Designing a minibinder for single-stranded DNA-binding protein

The target is single-stranded DNA-binding protein: MASVNKVIIVGNLGADPETRYMPSGDAVTNIRVATTDRYKDKASGEMKEATEWHRIAFFGRLAEIAGEYLKKGSQVYIEGRLKTRQWEKDGQKQYSTEIVADQMQMLGKAPGERGAAGSDVPPGDGFEGDDEIPL

The starting binder is: DPAIEYALREARNPDNFYSFFKDLVPAMSRAEKETLLDRLYVLEDDADSEAEAFNIWFYISILRYVLDHQ

Structure prediction before any mutation:
């Protein structure tokens, strides 16, 4: 194969996903995912952050999974492909690029209180006292 | 084009999503669907709120899918 179109994103959802169903019964889920890079600004010597927002569309079974399990703030790993459409507004060319997801994995725990694993989760997690100890 | 203008009004309301793709879009020619898609991008770009833009994005996502599988 002489080419590849692959995008890999690890980031956090900006809002709860929304899922809609086509008349065919196939689901679609659209999310926006933030990625944040920290880097040292060479001019100032200070550490800076740059956040990029990604529009990601899921179709079919993957859309159902994304809609069911993801929440605002969820950390997610996504593999997908870029899709670009050229369109016109007032005679001027415009370009819109989206990511169409091919694979998704939820990463780690939701941030916040879980009660274990390190300090809070998982199951160990929010079940402190690990009262279930000897659990 | 009255059909396009009607479709654009319908797409502003997320409650119309199912009927839009069940009844309205299938009655359109490919050329009409492509025109509608371009107009939906303009509608999204001109949206007054993030919620409105997000809704229109769903209409765009599905219409692109329909065109890709036609």

Every gain, loss or tie described here, like every structure, is computed rather than measured.

Q: What does L37→Q/F54→H/Y65→W, in helices 3 and 4, do to the starting binder?

A: Predicted affinity holds steady, so the start remains the running best. H54 still rests on target N30, and W65 covers target M22 and F59 as tyrosine did, suggesting that other rings can serve there. Q37 only grazes target R85, where leucine packed, and binder E50 loses its salt bridge to target R32.

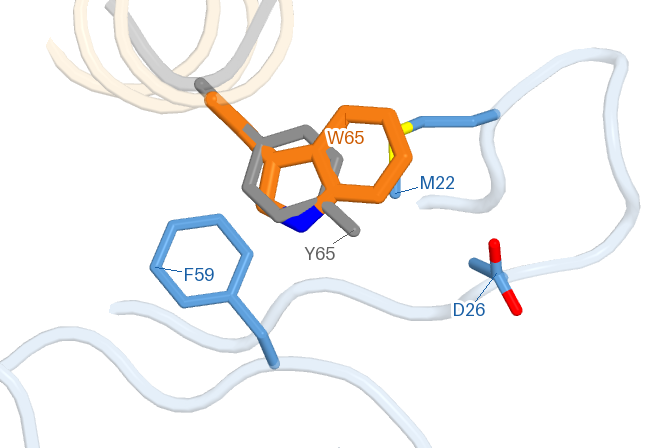
Y65→W beside target M22, D26 and F59, with the old side chain gray, the new one orange and target residues blue. Only one of the repeated predictions is pictured each time, with dashes for its possible hydrogen bonds; some don't hold up in repeat predictions, and the text doesn't count them.

Q: How does Y18→S/E44→K/R64→W fare, spanning helices 2, 3 and 4?

A: Predicted affinity falls. Serine gives up most of the tyrosine's contact with target P23. K44 replaces a salt bridge to target R55 with a like charge, and W64 trades a salt bridge to target E98 for packing along target K83, T84 and R85. Any of these could be responsible.

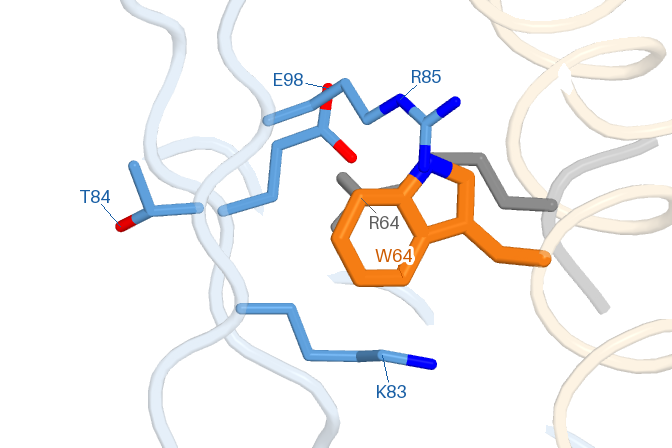
R64→W among target K83, T84, R85 and E98.

Q: What about N55→A/D68→E, both in helix 4?

A: This candidate lowers predicted affinity. E68 keeps the salt bridge to target K83, whereas alanine cannot make asparagine's hydrogen bond to target R20. That lost bond is the likelier cause, though the changes are not separated.

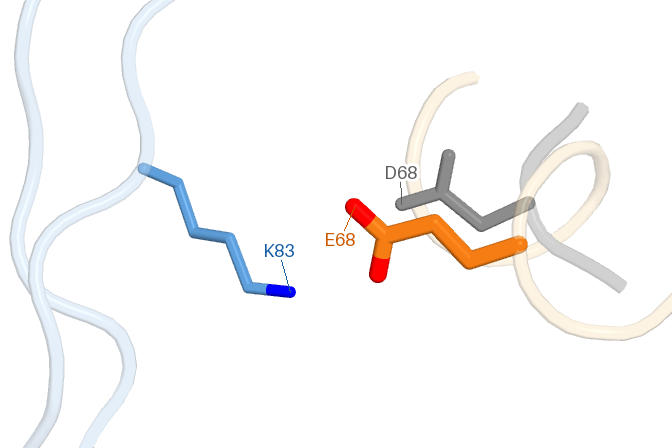
D68→E next to target K83.

Q: What follows from S61→R/R64→A/D68→N along the same helix?

A: Predicted affinity falls sharply. R61 pairs with target E98 but drops serine's hydrogen bond to target N30. A64 and N68 abandon the salt bridges to target E98 and K83, and binder D38 loses its bridge to target R85. The relocated arginine apparently cannot replace this wider polar network.

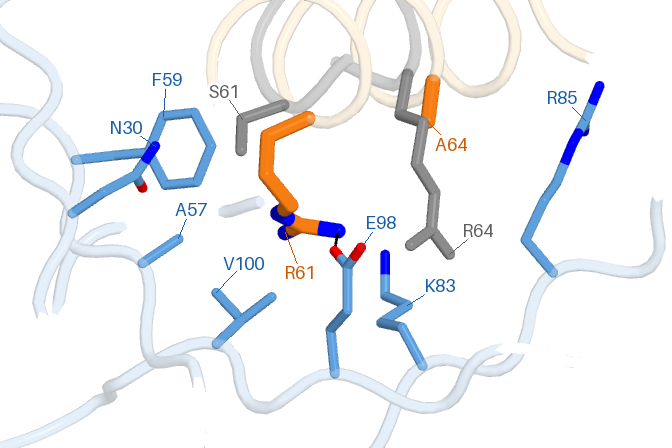
S61→R/R64→A with target residues including N30, K83 and E98.

Q: What happens when E44→R reverses a charge in helix 3?

A: Predicted affinity rises, making this the running best. Glutamate paired with target R55. Arginine sits near that like charge, but forms a hydrogen bond to target S96 and a salt bridge to target E98. Other contacts shift both ways, with binder E34 gaining a bridge to target R85 and binder D45 losing one to target K89. Arginine's long reach and branched tip may explain why it finds partners that the earlier lysine did not.

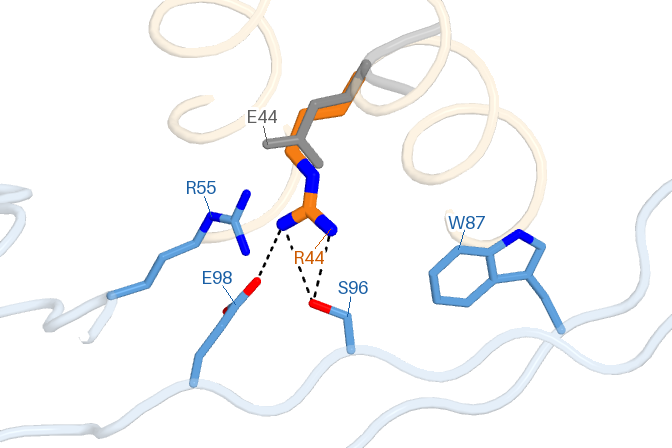
E44→R among target R55, W87, S96 and E98.

Q: With R44 in place, what does N55→W do in helix 4?

A: It brings a steep fall in predicted affinity. The hydrogen bond to target R20 disappears, and tryptophan finds no lasting contact. Together with the alanine candidate, this suggests that the site suits a compact polar side chain.

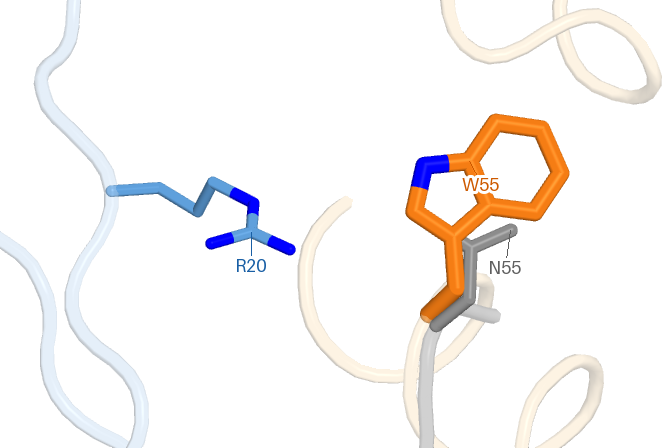
N55→W near target R20.

Q: How does helix 4 respond to F54→D/F58→M/R64→Q?

A: Predicted affinity is about level, and the changes are not kept. D54 exchanges packing against target N30 for a salt bridge to target R32. M58 retains phenylalanine's contacts with target E18, R20, V28 and N30 and adds T19. Q64 loses the bridge to target E98, so gains and losses may cancel.

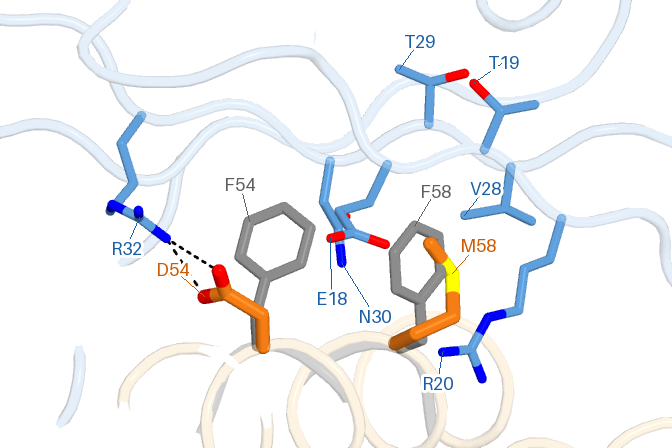
F54→D/F58→M with target residues including T19, R20, N30 and R32.

Q: What comes of D1→S/V42→D, at the binder's tip and in helix 3?

A: Predicted affinity rises, and both changes join the running best. D42 lies against target K89 as valine did, and adds a hydrogen bond to target W87. An acid plausibly suits a spot between an indole NH and a lysine. Position 1 has no stable target contact before or after, so D42 is the likelier contributor, though it is not tested alone.

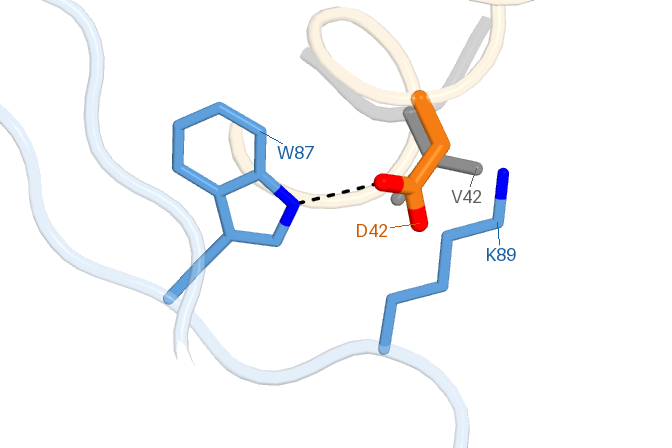
V42→D beside target W87 and K89.

Q: Does H69→R, at the end of helix 4, alter anything?

A: There is little movement in predicted affinity, and H69 stays. Neither side chain holds a contact with the target, which probably explains the indifference.

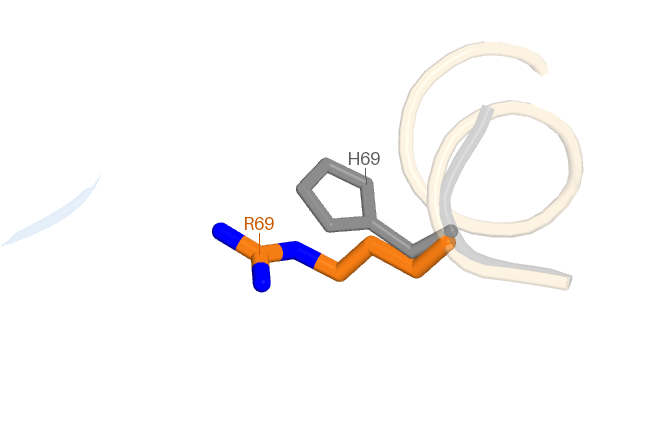
H69→R, with no target residue near enough to draw.

Q: What is the effect of Y41→M in helix 3?

A: Predicted affinity stays about the same, so Y41 is retained. Methionine nestles against the same target residues, R85, W87 and S96. Filling this space seems to matter more than having a ring.

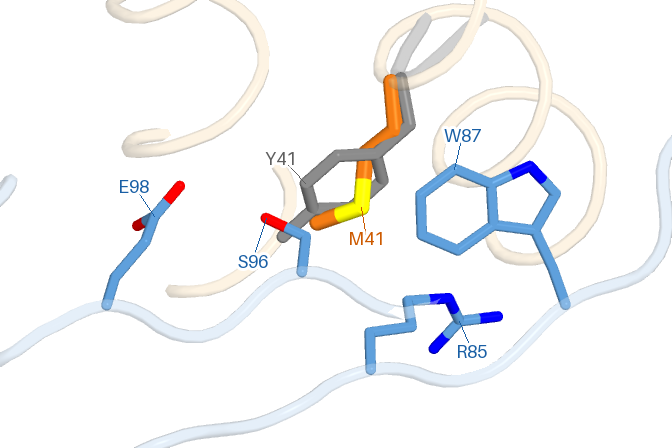
Y41→M among target R85, W87, S96 and E98.

Q: And K22→E/S61→T, in helices 2 and 4?

A: The pair leaves predicted affinity roughly unchanged and is not adopted. Binder residue 22 touches target P23 with either charge. T61 preserves the hydrogen bond to target N30 and adds contact with target F59, so either small hydroxyl side chain appears to fit.

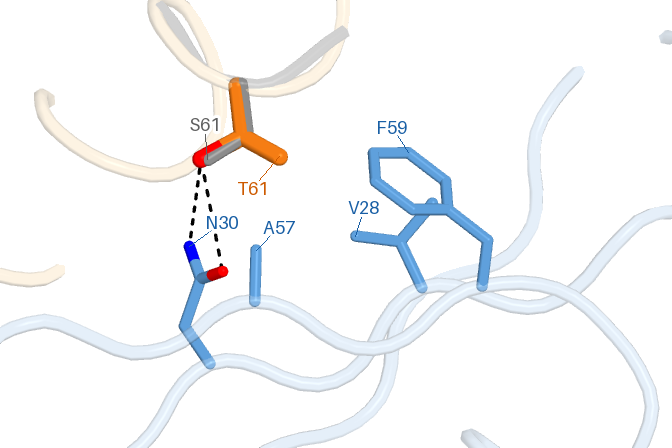
S61→T with target V28, N30, A57 and F59.

Q: Where does Y18→D/D42→G, in helices 2 and 3, lead?

A: Predicted affinity falls. D18 leaves target P23 and merely brushes target Y21, while G42 loses the hydrogen bond to target W87 and the contact with target K89. Both candidates that remove the binder's Y18 ring fare worse, but each includes other changes.

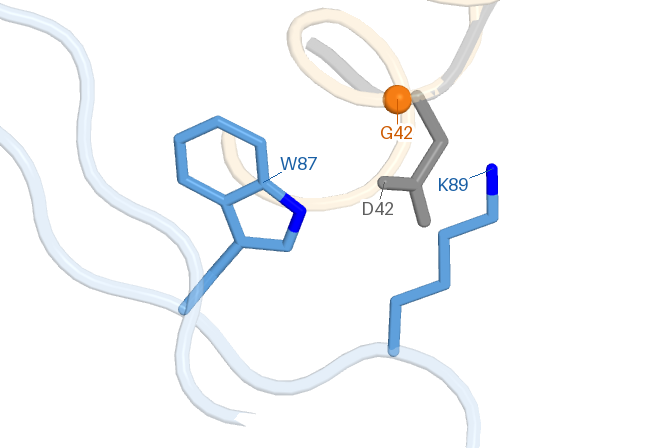
D42→G beside target W87 and K89.

Q: What does R44→P do within helix 3?

A: It lowers predicted affinity. Proline loses arginine's links to target S96 and E98, and binder W57 slips off target N30 and I31. Proline may also distort the helix, which could account for effects beyond its own site.

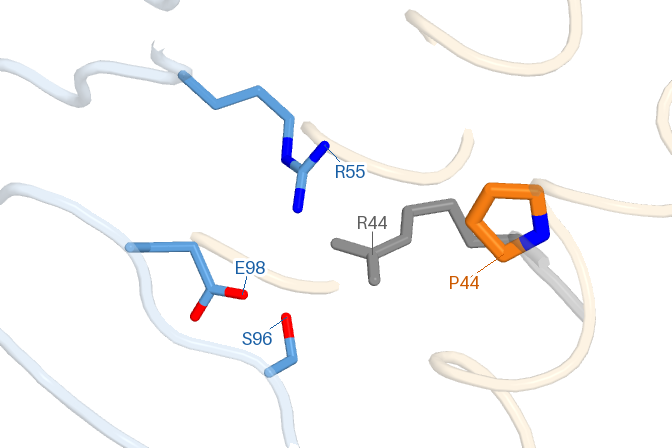
R44→P near target R55, S96 and E98.

Q: How does F21→M in helix 2 compare with the running best?

A: Predicted affinity falls. Methionine keeps phenylalanine's contact with target P23 and even reaches target M22, so the contacts do not explain the result.

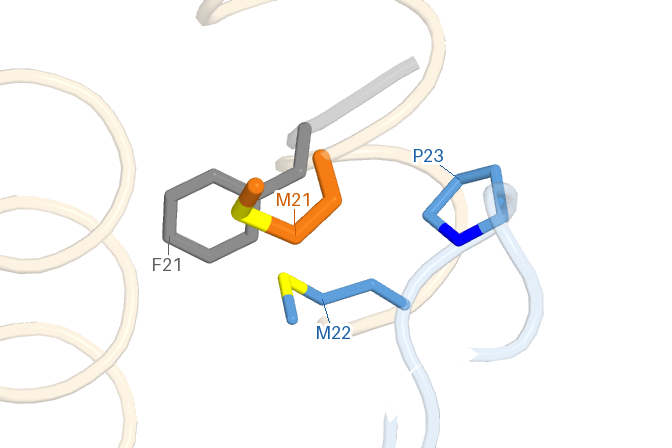
F21→M next to target M22 and P23.

Q: What if helix 3 carries D42→E/R44→L?

A: The result is a fall in predicted affinity. E42 touches target W87 without aspartate's hydrogen bond. L44 leans on target R55 but cannot bond to target S96 or E98. Relieving the like charge beside R55 apparently does not make up for the lost polar contacts.

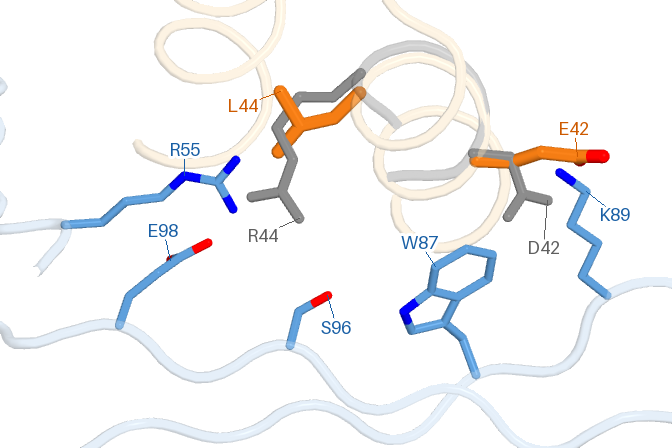
D42→E/R44→L among target R55, W87, K89, S96 and E98.

Q: What does F54→D/F58→M/I62→G bring in helix 4?

A: Predicted affinity rises, and all three changes enter the running best. Again D54 pairs with target R32 and M58 extends to target T19. Glycine largely gives up isoleucine's packing against target M22 and V28, while binder F17 and F21 gain contact with M22, perhaps using the freed space. F54→D/F58→M was neutral alongside R64→Q in an earlier background, so keeping R64, adding G62 or both may matter.

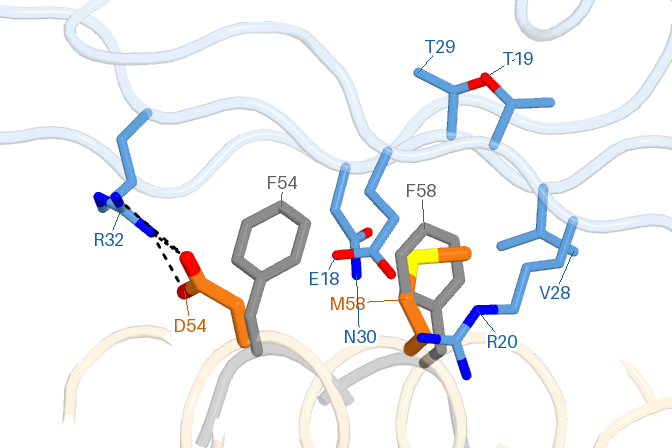
F54→D/F58→M with target residues including E18, T19, V28, N30 and R32.

Q: How does W57→Q/G62→L play out in the same helix?

A: Predicted affinity falls a long way. The candidate cannot be placed reliably on the target, so its contacts are unknown. Beforehand, W57 lay across target N30, I31, R32 and R55, with a backbone hydrogen bond to N30 and another hydrogen bond to target E98. Losing that broad ring is the likelier cause, since position 62 once held the similarly sized isoleucine, but leucine may contribute.

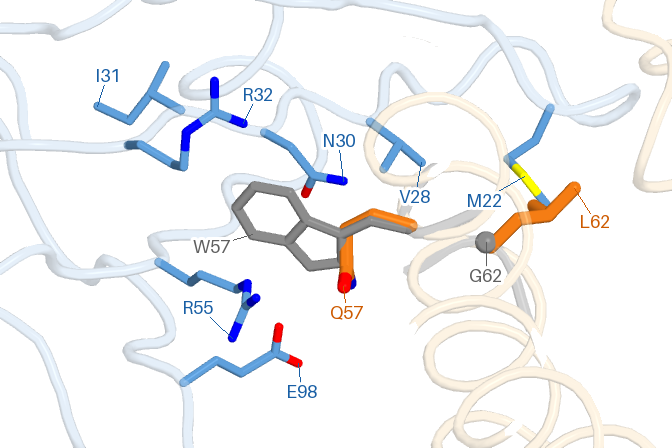
W57→Q/G62→L laid onto the earlier design's pose, with target M22, V28, N30, I31, R32, R55 and E98.

Q: What happens with D45→A in helix 3?

A: Predicted affinity hardly shifts, and D45 stays. By now the aspartate only skims target W87, so alanine, which makes no regular contact, seems to have little to lose.

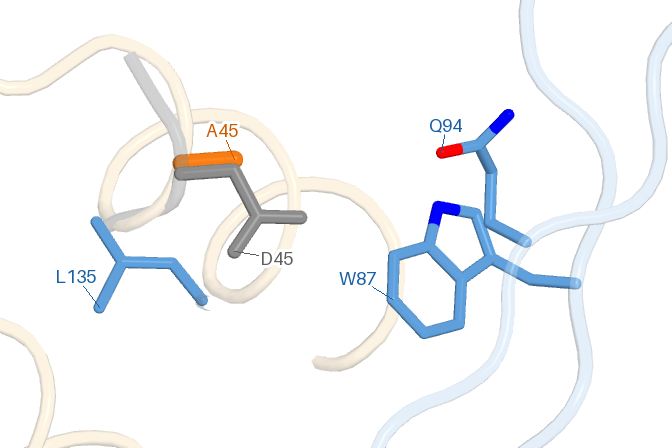
D45→A with target W87, Q94 and L135.

Q: What about P2→Y/K22→E, in helices 1 and 2?

A: Predicted affinity remains level, and neither change is kept. Position 2 stays out of the interface, and E22 meets target P23 as lysine did, again suggesting that charge matters little there.

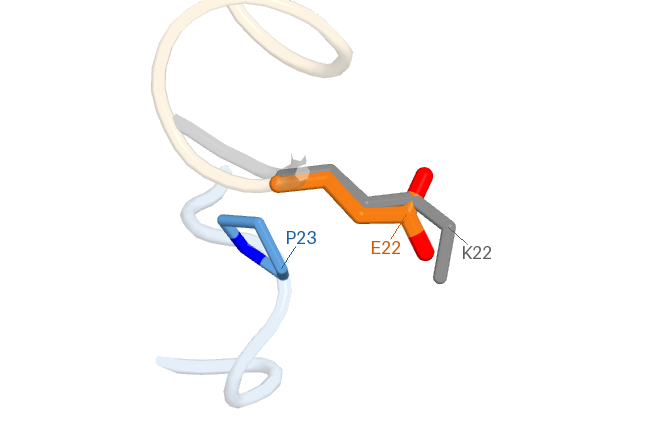
K22→E next to target P23.

The overall best carries D1→S/V42→D/E44→R/F54→D/F58→M/I62→G. Its predicted affinity is far above that of the start, and its interface is modelled with confidence.

Its sequence is: SPAIEYALREARNPDNFYSFFKDLVPAMSRAEKETLLDRLYDLRDDADSEAEADNIWMYISGLRYVLDHQ

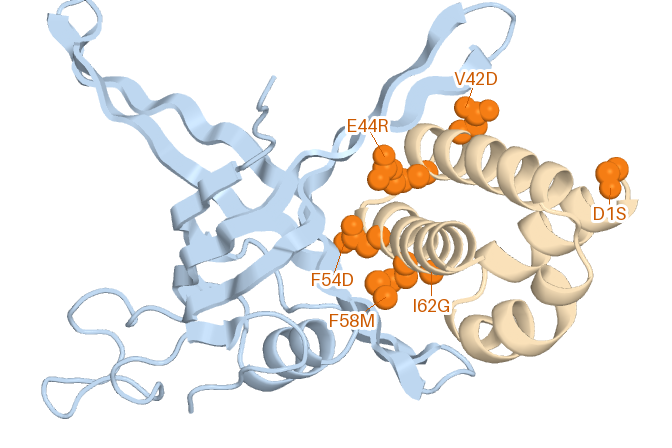
The final complex, with the target pale blue, the binder pale orange and side chains that differ from the start as orange spheres.

The predictions favor a binder that lays helices 3 and 4 across the target's strands, with packing surrounded by matched polar groups. In helix 4, that means a broad ring at W57, a compact hydrogen bonder at N55 for target R20, and a small hydroxyl at 61 for target N30. Phenylalanine or methionine serves at 58, and tyrosine or tryptophan at 65. Glycine at 62 is favored in the company of D54 and M58.

In helix 3, they favor a sizeable packing residue at 41, aspartate at 42 for target W87, and arginine at 44. In the final design R44 still bonds to target S96, while the salt bridge to target E98 comes from binder R64. Binder acids face the target's basic residues: E34 and D38 meet R85, D46 meets K89, E50 and D54 meet R32, and D68 meets K83. The helix 2 rings F17, Y18 and F21 cover the target from R20 to P23.

On the evidence of single changes, the predictions disfavor tryptophan at 55, proline at 44 and methionine at 21. Combined changes also argue, less specifically, against removing the rings at 18 and 57, losing the hydrogen bond at 42, or disrupting 61, 64 and 68 together.